Variants of a minibinder against the NAC-A/B domain

The surface covered by this binder consisted of an exposed strand edge, the two faces of the sheet behind it, and a neighbouring helix. It belongs to the NAC-A/B domain of the nascent polypeptide-associated complex protein from Sulfolobus acidocaldarius. All structures and binding outcomes here were computed, with no measurement behind them.

Target sequence: PKQMKDLERMLGLKTEQLNAVKVTIELQDKILVIDNPVVVKMLAQGQEVFSVMGSAREESKQQQK

Starting binder, 87 residues: SKKRKRRIKKQIKEVLNLFIEVQKKNPDLQFFFIIKVGKRTFLYYLKANGNLEIYEDDDESEEAEEDREEAAELFIKALELIIALAN

Predicted structure:
Amino acid sequence: PKQMKDLERMLGLKTEQLNAVKVTIELQDKILVIDNPVVVKMLAQGQEVFSVMGSAREESKQQQK
Amino acid sequence: SKKRKRRIKKQIKEVLNLFIEVQKKNPDLQFFFIIKVGKRTFLYYLKANGNLEIYEDDDESEEAEEDREEAAELFIKALELIIALAN
Repeated sequence: PKQMKDLERMLGLKTEQLNAVKVTIELQDKILVIDNPVVVKMLAQGQEVFSVMGSAREESKQQQK
Repeated sequence: SKKRKRRIKKQIKEVLNLFIEVQKKNPDLQFFFIIKVGKRTFLYYLKANGNLEIYEDDDESEEAEEDREEAAELFIKALELIIALAN
């Protein structure tokens, strides 16, 4: 906890870990799904960065039934 | 702007090189950085093999190029944080 605050100050970032169960990233030709990810929201200079860590699988956007 | 772009490219190479140790400790993990700059959103997809894929629009305006440079700088800061936490 204290180490995280020291790193935030040294790097000029504010961080918040989010309790996410799944992240879905929809690209133009495919969908990336990360189950049980580690998600950290970072704020730097008024800009948002979401860091998502895990293993992604691909899903096709044009699935036939 | 050319000088900034060269510095950013050099910094990305340097931070990715430092990140190798984190990848060795977590060989199957992939890292995704969703970076919002103004109204633009960038995806930096760092694969387990060390390859970096950058997803961005193809807008050729000066505003878009400035946003790309800012996104790259934010990526560097985010990756530096992860490296520091892993050590």

The binder's first strand paired with the target, its Q30, F32, I34 and K36 making backbone hydrogen bonds to target G54, V52, F50 and E48, respectively. Its second and third strands reached target I25, L27 and L32, while its second helix lay across target M42, V49 and the helix bearing M4, L7 and L11. Each variant was made from, and compared with, the best design so far, called the reference.

E70Q with K77Q, both in the second helix, made predicted binding no different. Q70 formed a hydrogen bond to target Q45, where E70 had only brushed target Q47. Position 77 stayed in marginal contact, and binder L81 and A84 lost some packing. Neither original charge appeared essential, and the starting design remained the reference.

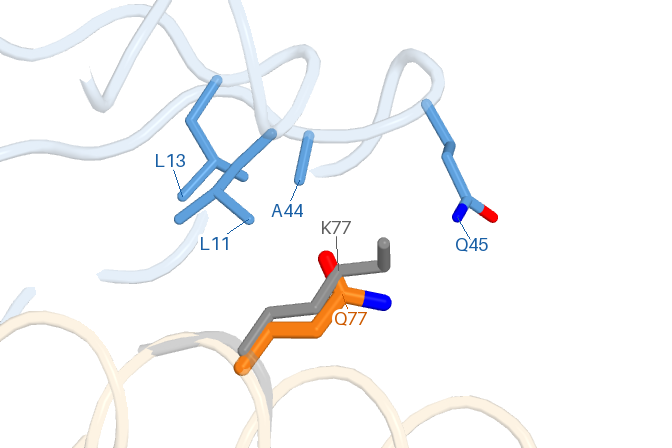
K77Q is shown with the old side chain in gray, the new one in orange, and target L11, L13, A44 and Q45 in blue. Each close-up shows one of several predicted models, with close polar atoms joined by dashes; the text follows the consensus of the predictions, so the two can differ.

For D28Y, in the loop before the first strand, the computed binding call was unchanged. The aspartate had made a backbone hydrogen bond to target S55, which the tyrosine merely grazed. The ring apparently found little to cover at this rim of the interface, and the edit was not kept.

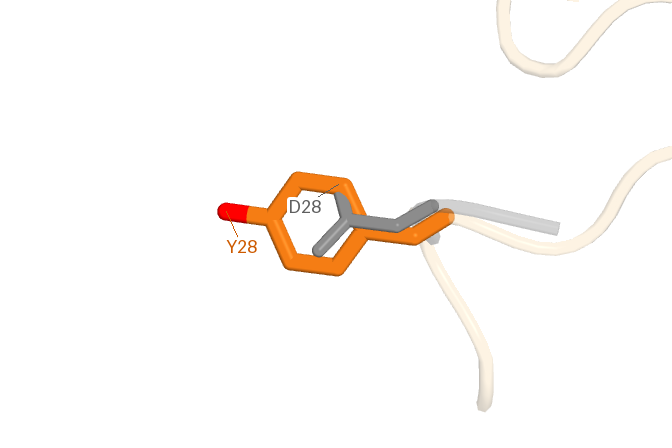
D28Y is shown with no target residue near enough to be drawn.

The predicted affinity of the variant combining L29S, F32Y, I34V and A78T was severely compromised. In the first strand, V34 kept its backbone bond to target F50 but lost the packing of the longer isoleucine, while Y32 retained the hydrophobic partners of F32. Loop residue 29 shifted from target G54 to M53, and helix residue 78 still met target M42. The lost packing and the new hydroxyls beside nonpolar surface could both have been costly, but no single edit could be blamed. All four were dropped.

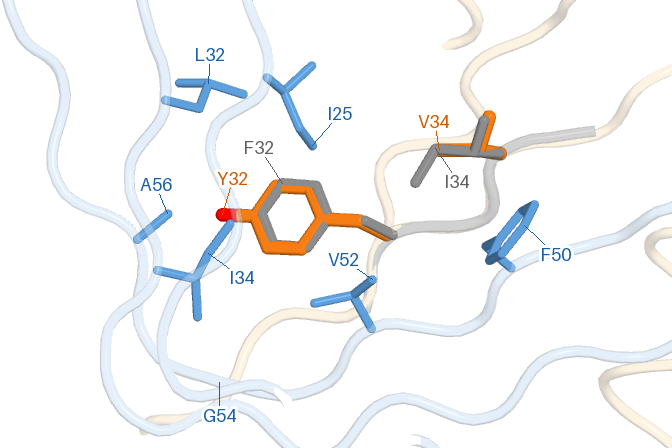
F32Y and I34V are shown with target I25, L32, I34, F50, V52 and A56.

Introducing K36T into the first strand preserved the binder's predicted affinity. Threonine gave up the lysine's salt bridge and packing with target E48 but kept the backbone hydrogen bond, and binder V37 and E70 gained contact with target Q47. The salt bridge therefore seemed dispensable, as exposed ion pairs often are. The reference stayed as it was.

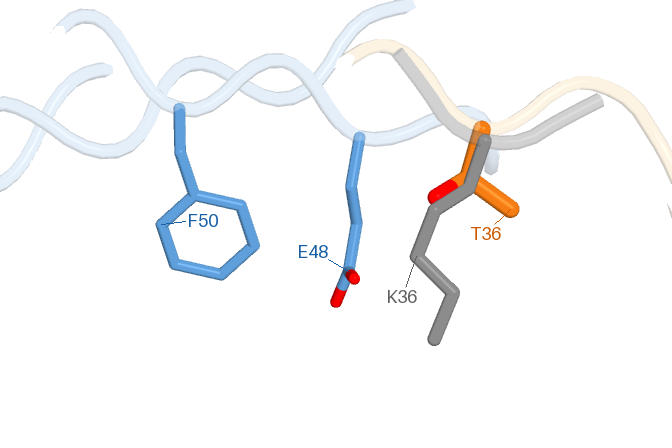
K36T is shown beside target E48 and F50.

The F32D and L85M variant showed far poorer binding in the model and was set aside. In the first strand, F32 had nestled among target I25, I34, V52 and A56, whereas aspartate kept only the backbone bond to V52. In the helix, M85 covered target M4 and L7 just as leucine had. Replacing a ring with a charge in a hydrophobic patch was the likelier cause, although the edits were not tested apart.

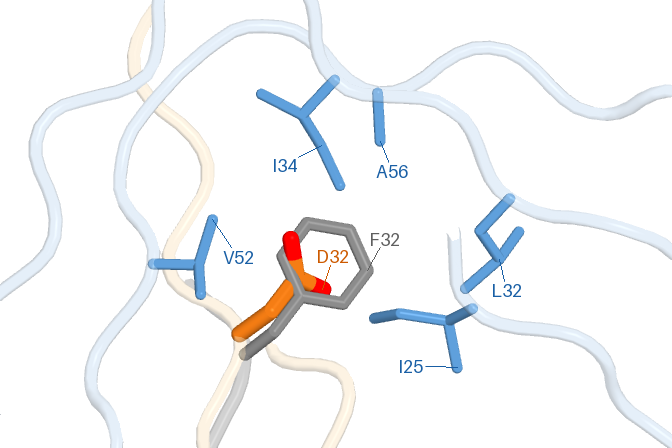
F32D is shown with target I25, L32, I34, V52 and A56.

F31L with E80V was predicted to make a tighter binder. In the first strand, leucine rested on target M53 as phenylalanine had. In the second helix, valine packed against target L11, which glutamate had hardly reached. Binder I82 gained contact with target S51, and L81 traded target L11 for E8. A nonpolar side chain plausibly suited target L11 better, though the credit belonged to the pair. Both edits entered the reference.

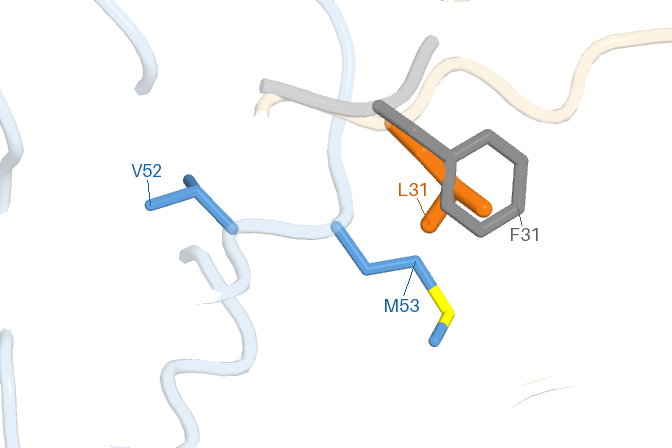
F31L is shown beside target V52 and M53.

I34V with K36H, both in the first strand, made predicted binding weaker. V34 again lost its packing against target F50. H36 packed against target E48 and F50 but lacked the salt bridge. Since threonine had shed that bridge without penalty, the shorter side chain at 34 was the more plausible cause. Neither edit was kept.

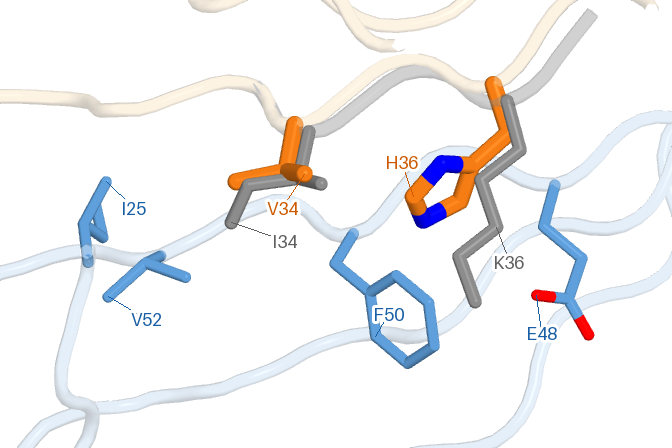
I34V and K36H are shown with target I25, E48, F50 and V52.

For I82S, in the second helix, the computed call was that binding had probably weakened. Isoleucine had lain against target M42 and S51, while serine offered only a hydrogen bond to S51. That bond, formed in competition with water, may not have repaid the lost nonpolar contact. The reference kept I82.

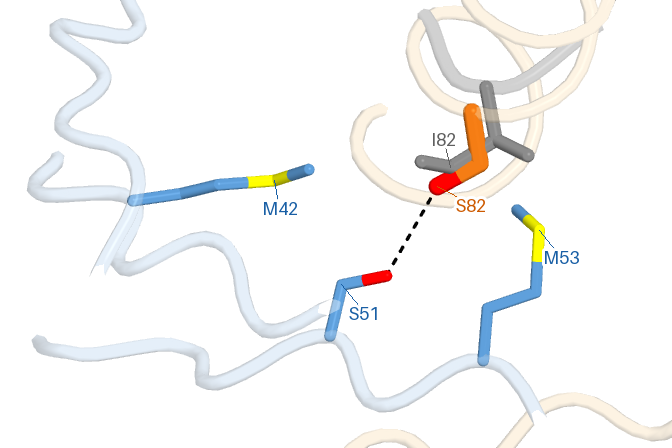
I82S is shown with target M42, S51 and M53.

With L29W, Q30F, I35K and L43I together, predicted affinity was heavily compromised. W29 and F30 preserved the contacts of the residues they replaced. K35 put a charge beside target V49 and hydrogen-bonded to target Q47, while I43, in the second strand, drew away from target I25. Binder F32, F33 and I34 also lost packing against target V52, S51 and F50, respectively. The first strand seemed to sit less snugly as a whole, and the set was discarded.

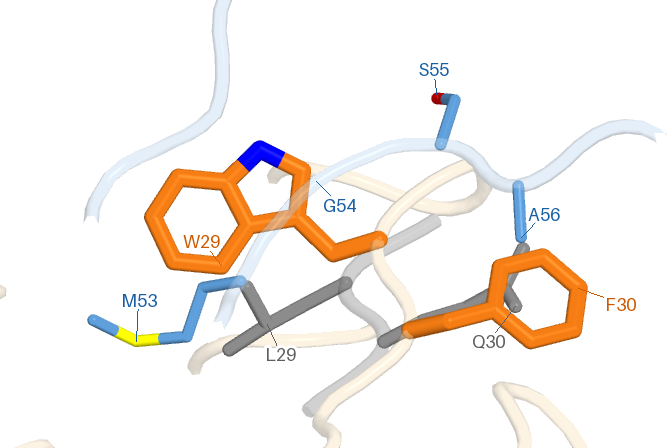
Q30F and L29W are shown with target M53, G54, S55 and A56.

Introducing L29F and K77F sharply lowered the predicted affinity. In the loop, F29 lost the leucine's hold on target M53 and only skimmed target G54. In the helix, F77 covered target L13 as well as L11, but binder V80 lost target L11, and binder L81 lost target E8 and L13. The ring at 77 may have displaced its neighbours, or the loosened loop may have been responsible. Neither edit went forward.

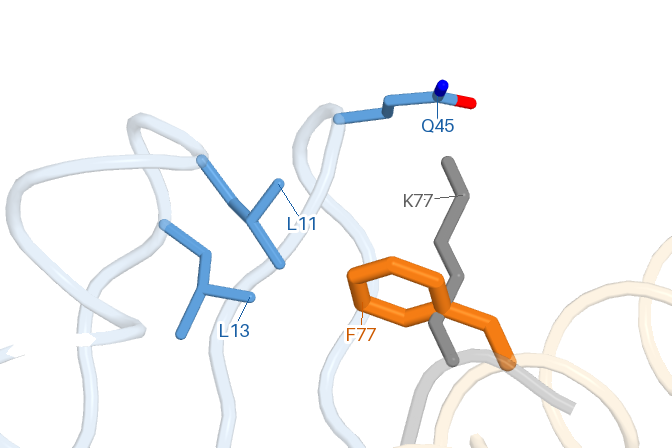
K77F is shown with target L11, L13 and Q45.

The K36M and G38H variant showed unchanged binding in the model. Methionine exchanged the salt bridge to target E48 for packing against target F50, with the strand pairing intact. In the following loop, H38 lost the glycine's backbone bond to target Q47. Position 36 again looked tolerant, and the reference was retained.

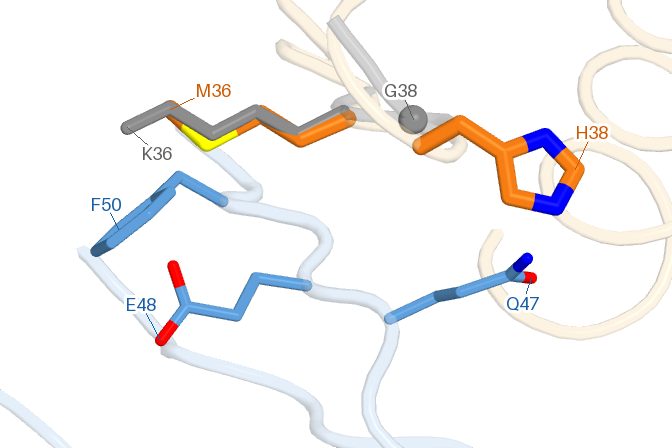
K36M and G38H are shown with target Q47, E48 and F50.

L29M, Q30T, F33K and I34W, running from the loop into the first strand, were predicted to make a much looser binder. The local contacts did not explain this: M29 and T30 added contacts with target G54 and A56, K33 hydrogen-bonded to target S51, and W34 still met target F50. Burying a lysine beside target V49 may have been costly. Elsewhere, binder L43 and L74 lost packing, and binder K47 approached the like-charged target K30. The edits were dropped.

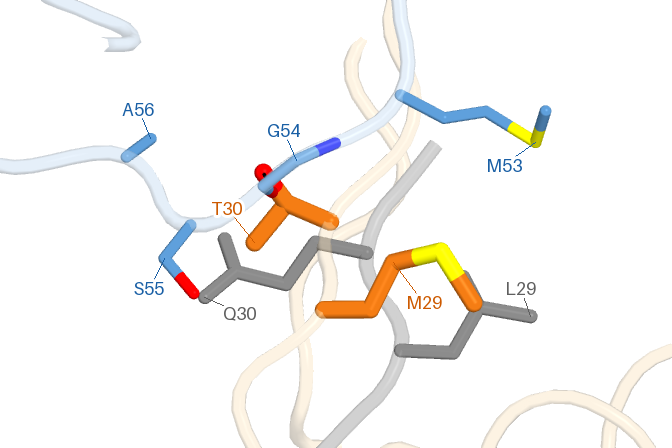
Q30T and L29M are shown with target M53, G54, S55 and A56.

L81Y, in the second helix, made predicted binding slightly stronger. Tyrosine kept the leucine's contacts with target M4, E8, L13 and M42, gave up L7, and reached T15. It also hydrogen-bonded to target E8 and T15. A ring with a polar tip seemed a reasonable fit for this hydrophobic site with a polar rim, although the advantage was small. This variant became the reference.

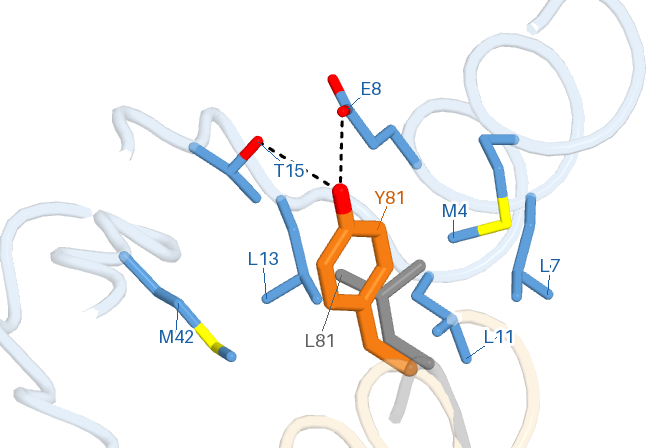
L81Y is shown with target M4, L7, E8, L13, T15 and M42.

For Q30E, L31F, V80L and I82M together, the computed binding call was slightly improved. In the strand, E30 hydrogen-bonded to the backbone of target A56, and the restored F31 stayed on target M53. In the helix, L80 remained against target L11, while the longer M82 added target V40 to its contacts with M42, S51 and M53. Binder Y81 lost its bond to target E8. Fuller coverage of the sheet may have helped, but no edit was isolated. All four were carried forward.

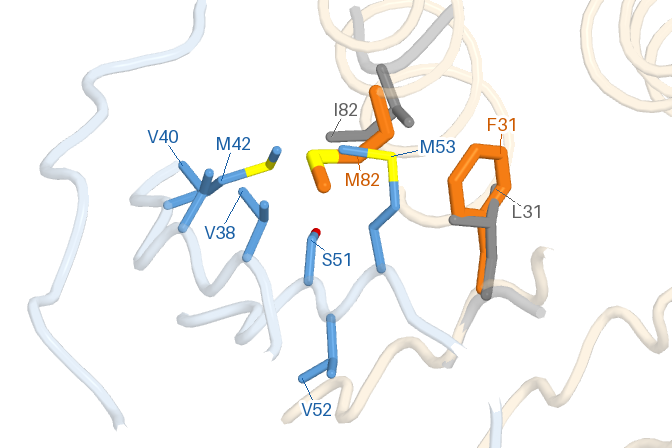
I82M and L31F are shown with target V38, V40, M42, S51, V52 and M53.

With the reversal Y81L, predicted affinity was essentially unaltered. Leucine lost the hydrogen bond to target T15 but still packed against target M4, L13, T15 and M42, and added E8. Filling this site therefore seemed to matter more than the hydroxyl, whose small benefit may have depended on the surrounding residues. The reference kept Y81.

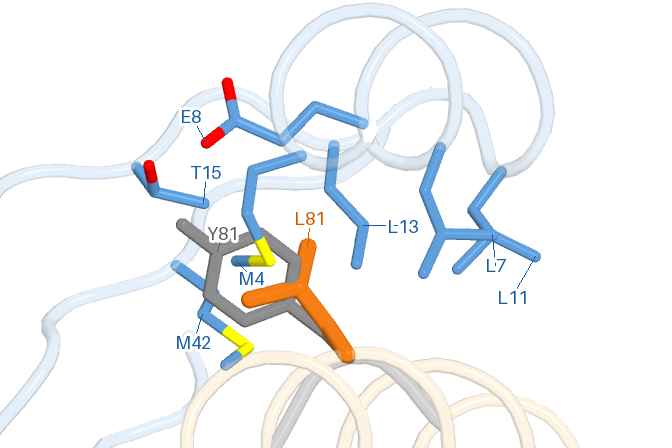
Y81L is shown with target M4, L7, E8, L13, T15 and M42.

The best design overall differed from the start by Q30E, E80L, L81Y and I82M. It ranked far above the start in predicted binding, and its interface was modelled with confidence.

Final binder: SKKRKRRIKKQIKEVLNLFIEVQKKNPDLEFFFIIKVGKRTFLYYLKANGNLEIYEDDDESEEAEEDREEAAELFIKALLYMIALAN

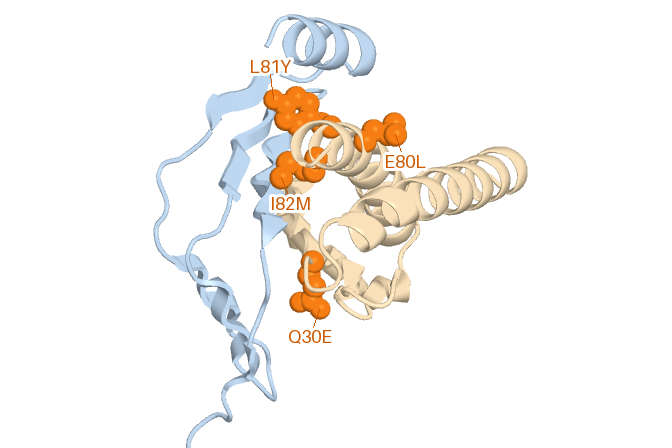
The final complex is shown with the target in pale blue, the binder in pale orange, and side chains that differ from the start as orange spheres.

The predictions favored a binder that paired its backbone at positions 30, 32, 34 and 36 with the target's strand edge and covered the sheet on either side with nonpolar side chains. That meant phenylalanine at 32 among target I25, I34 and V52, isoleucine at 34 against target F50, and hydrophobic residues at 31, 33 and 35 over target M53, S51 and V49. On the second helix, they favored valine or leucine at 80 against target L11, tyrosine or leucine at 81 among target M4, L13 and M42, and methionine or isoleucine at 82 over target M42 and S51.

The charges at binder positions 28, 36, 70 and 77 appeared optional. The predictions disfavored charges at 32, 33 or 35, a shorter side chain at 34, a ring at 77 and replacements of L29, although each was seen only alongside other edits. A small polar residue at 82, tested alone, was probably unfavorable too.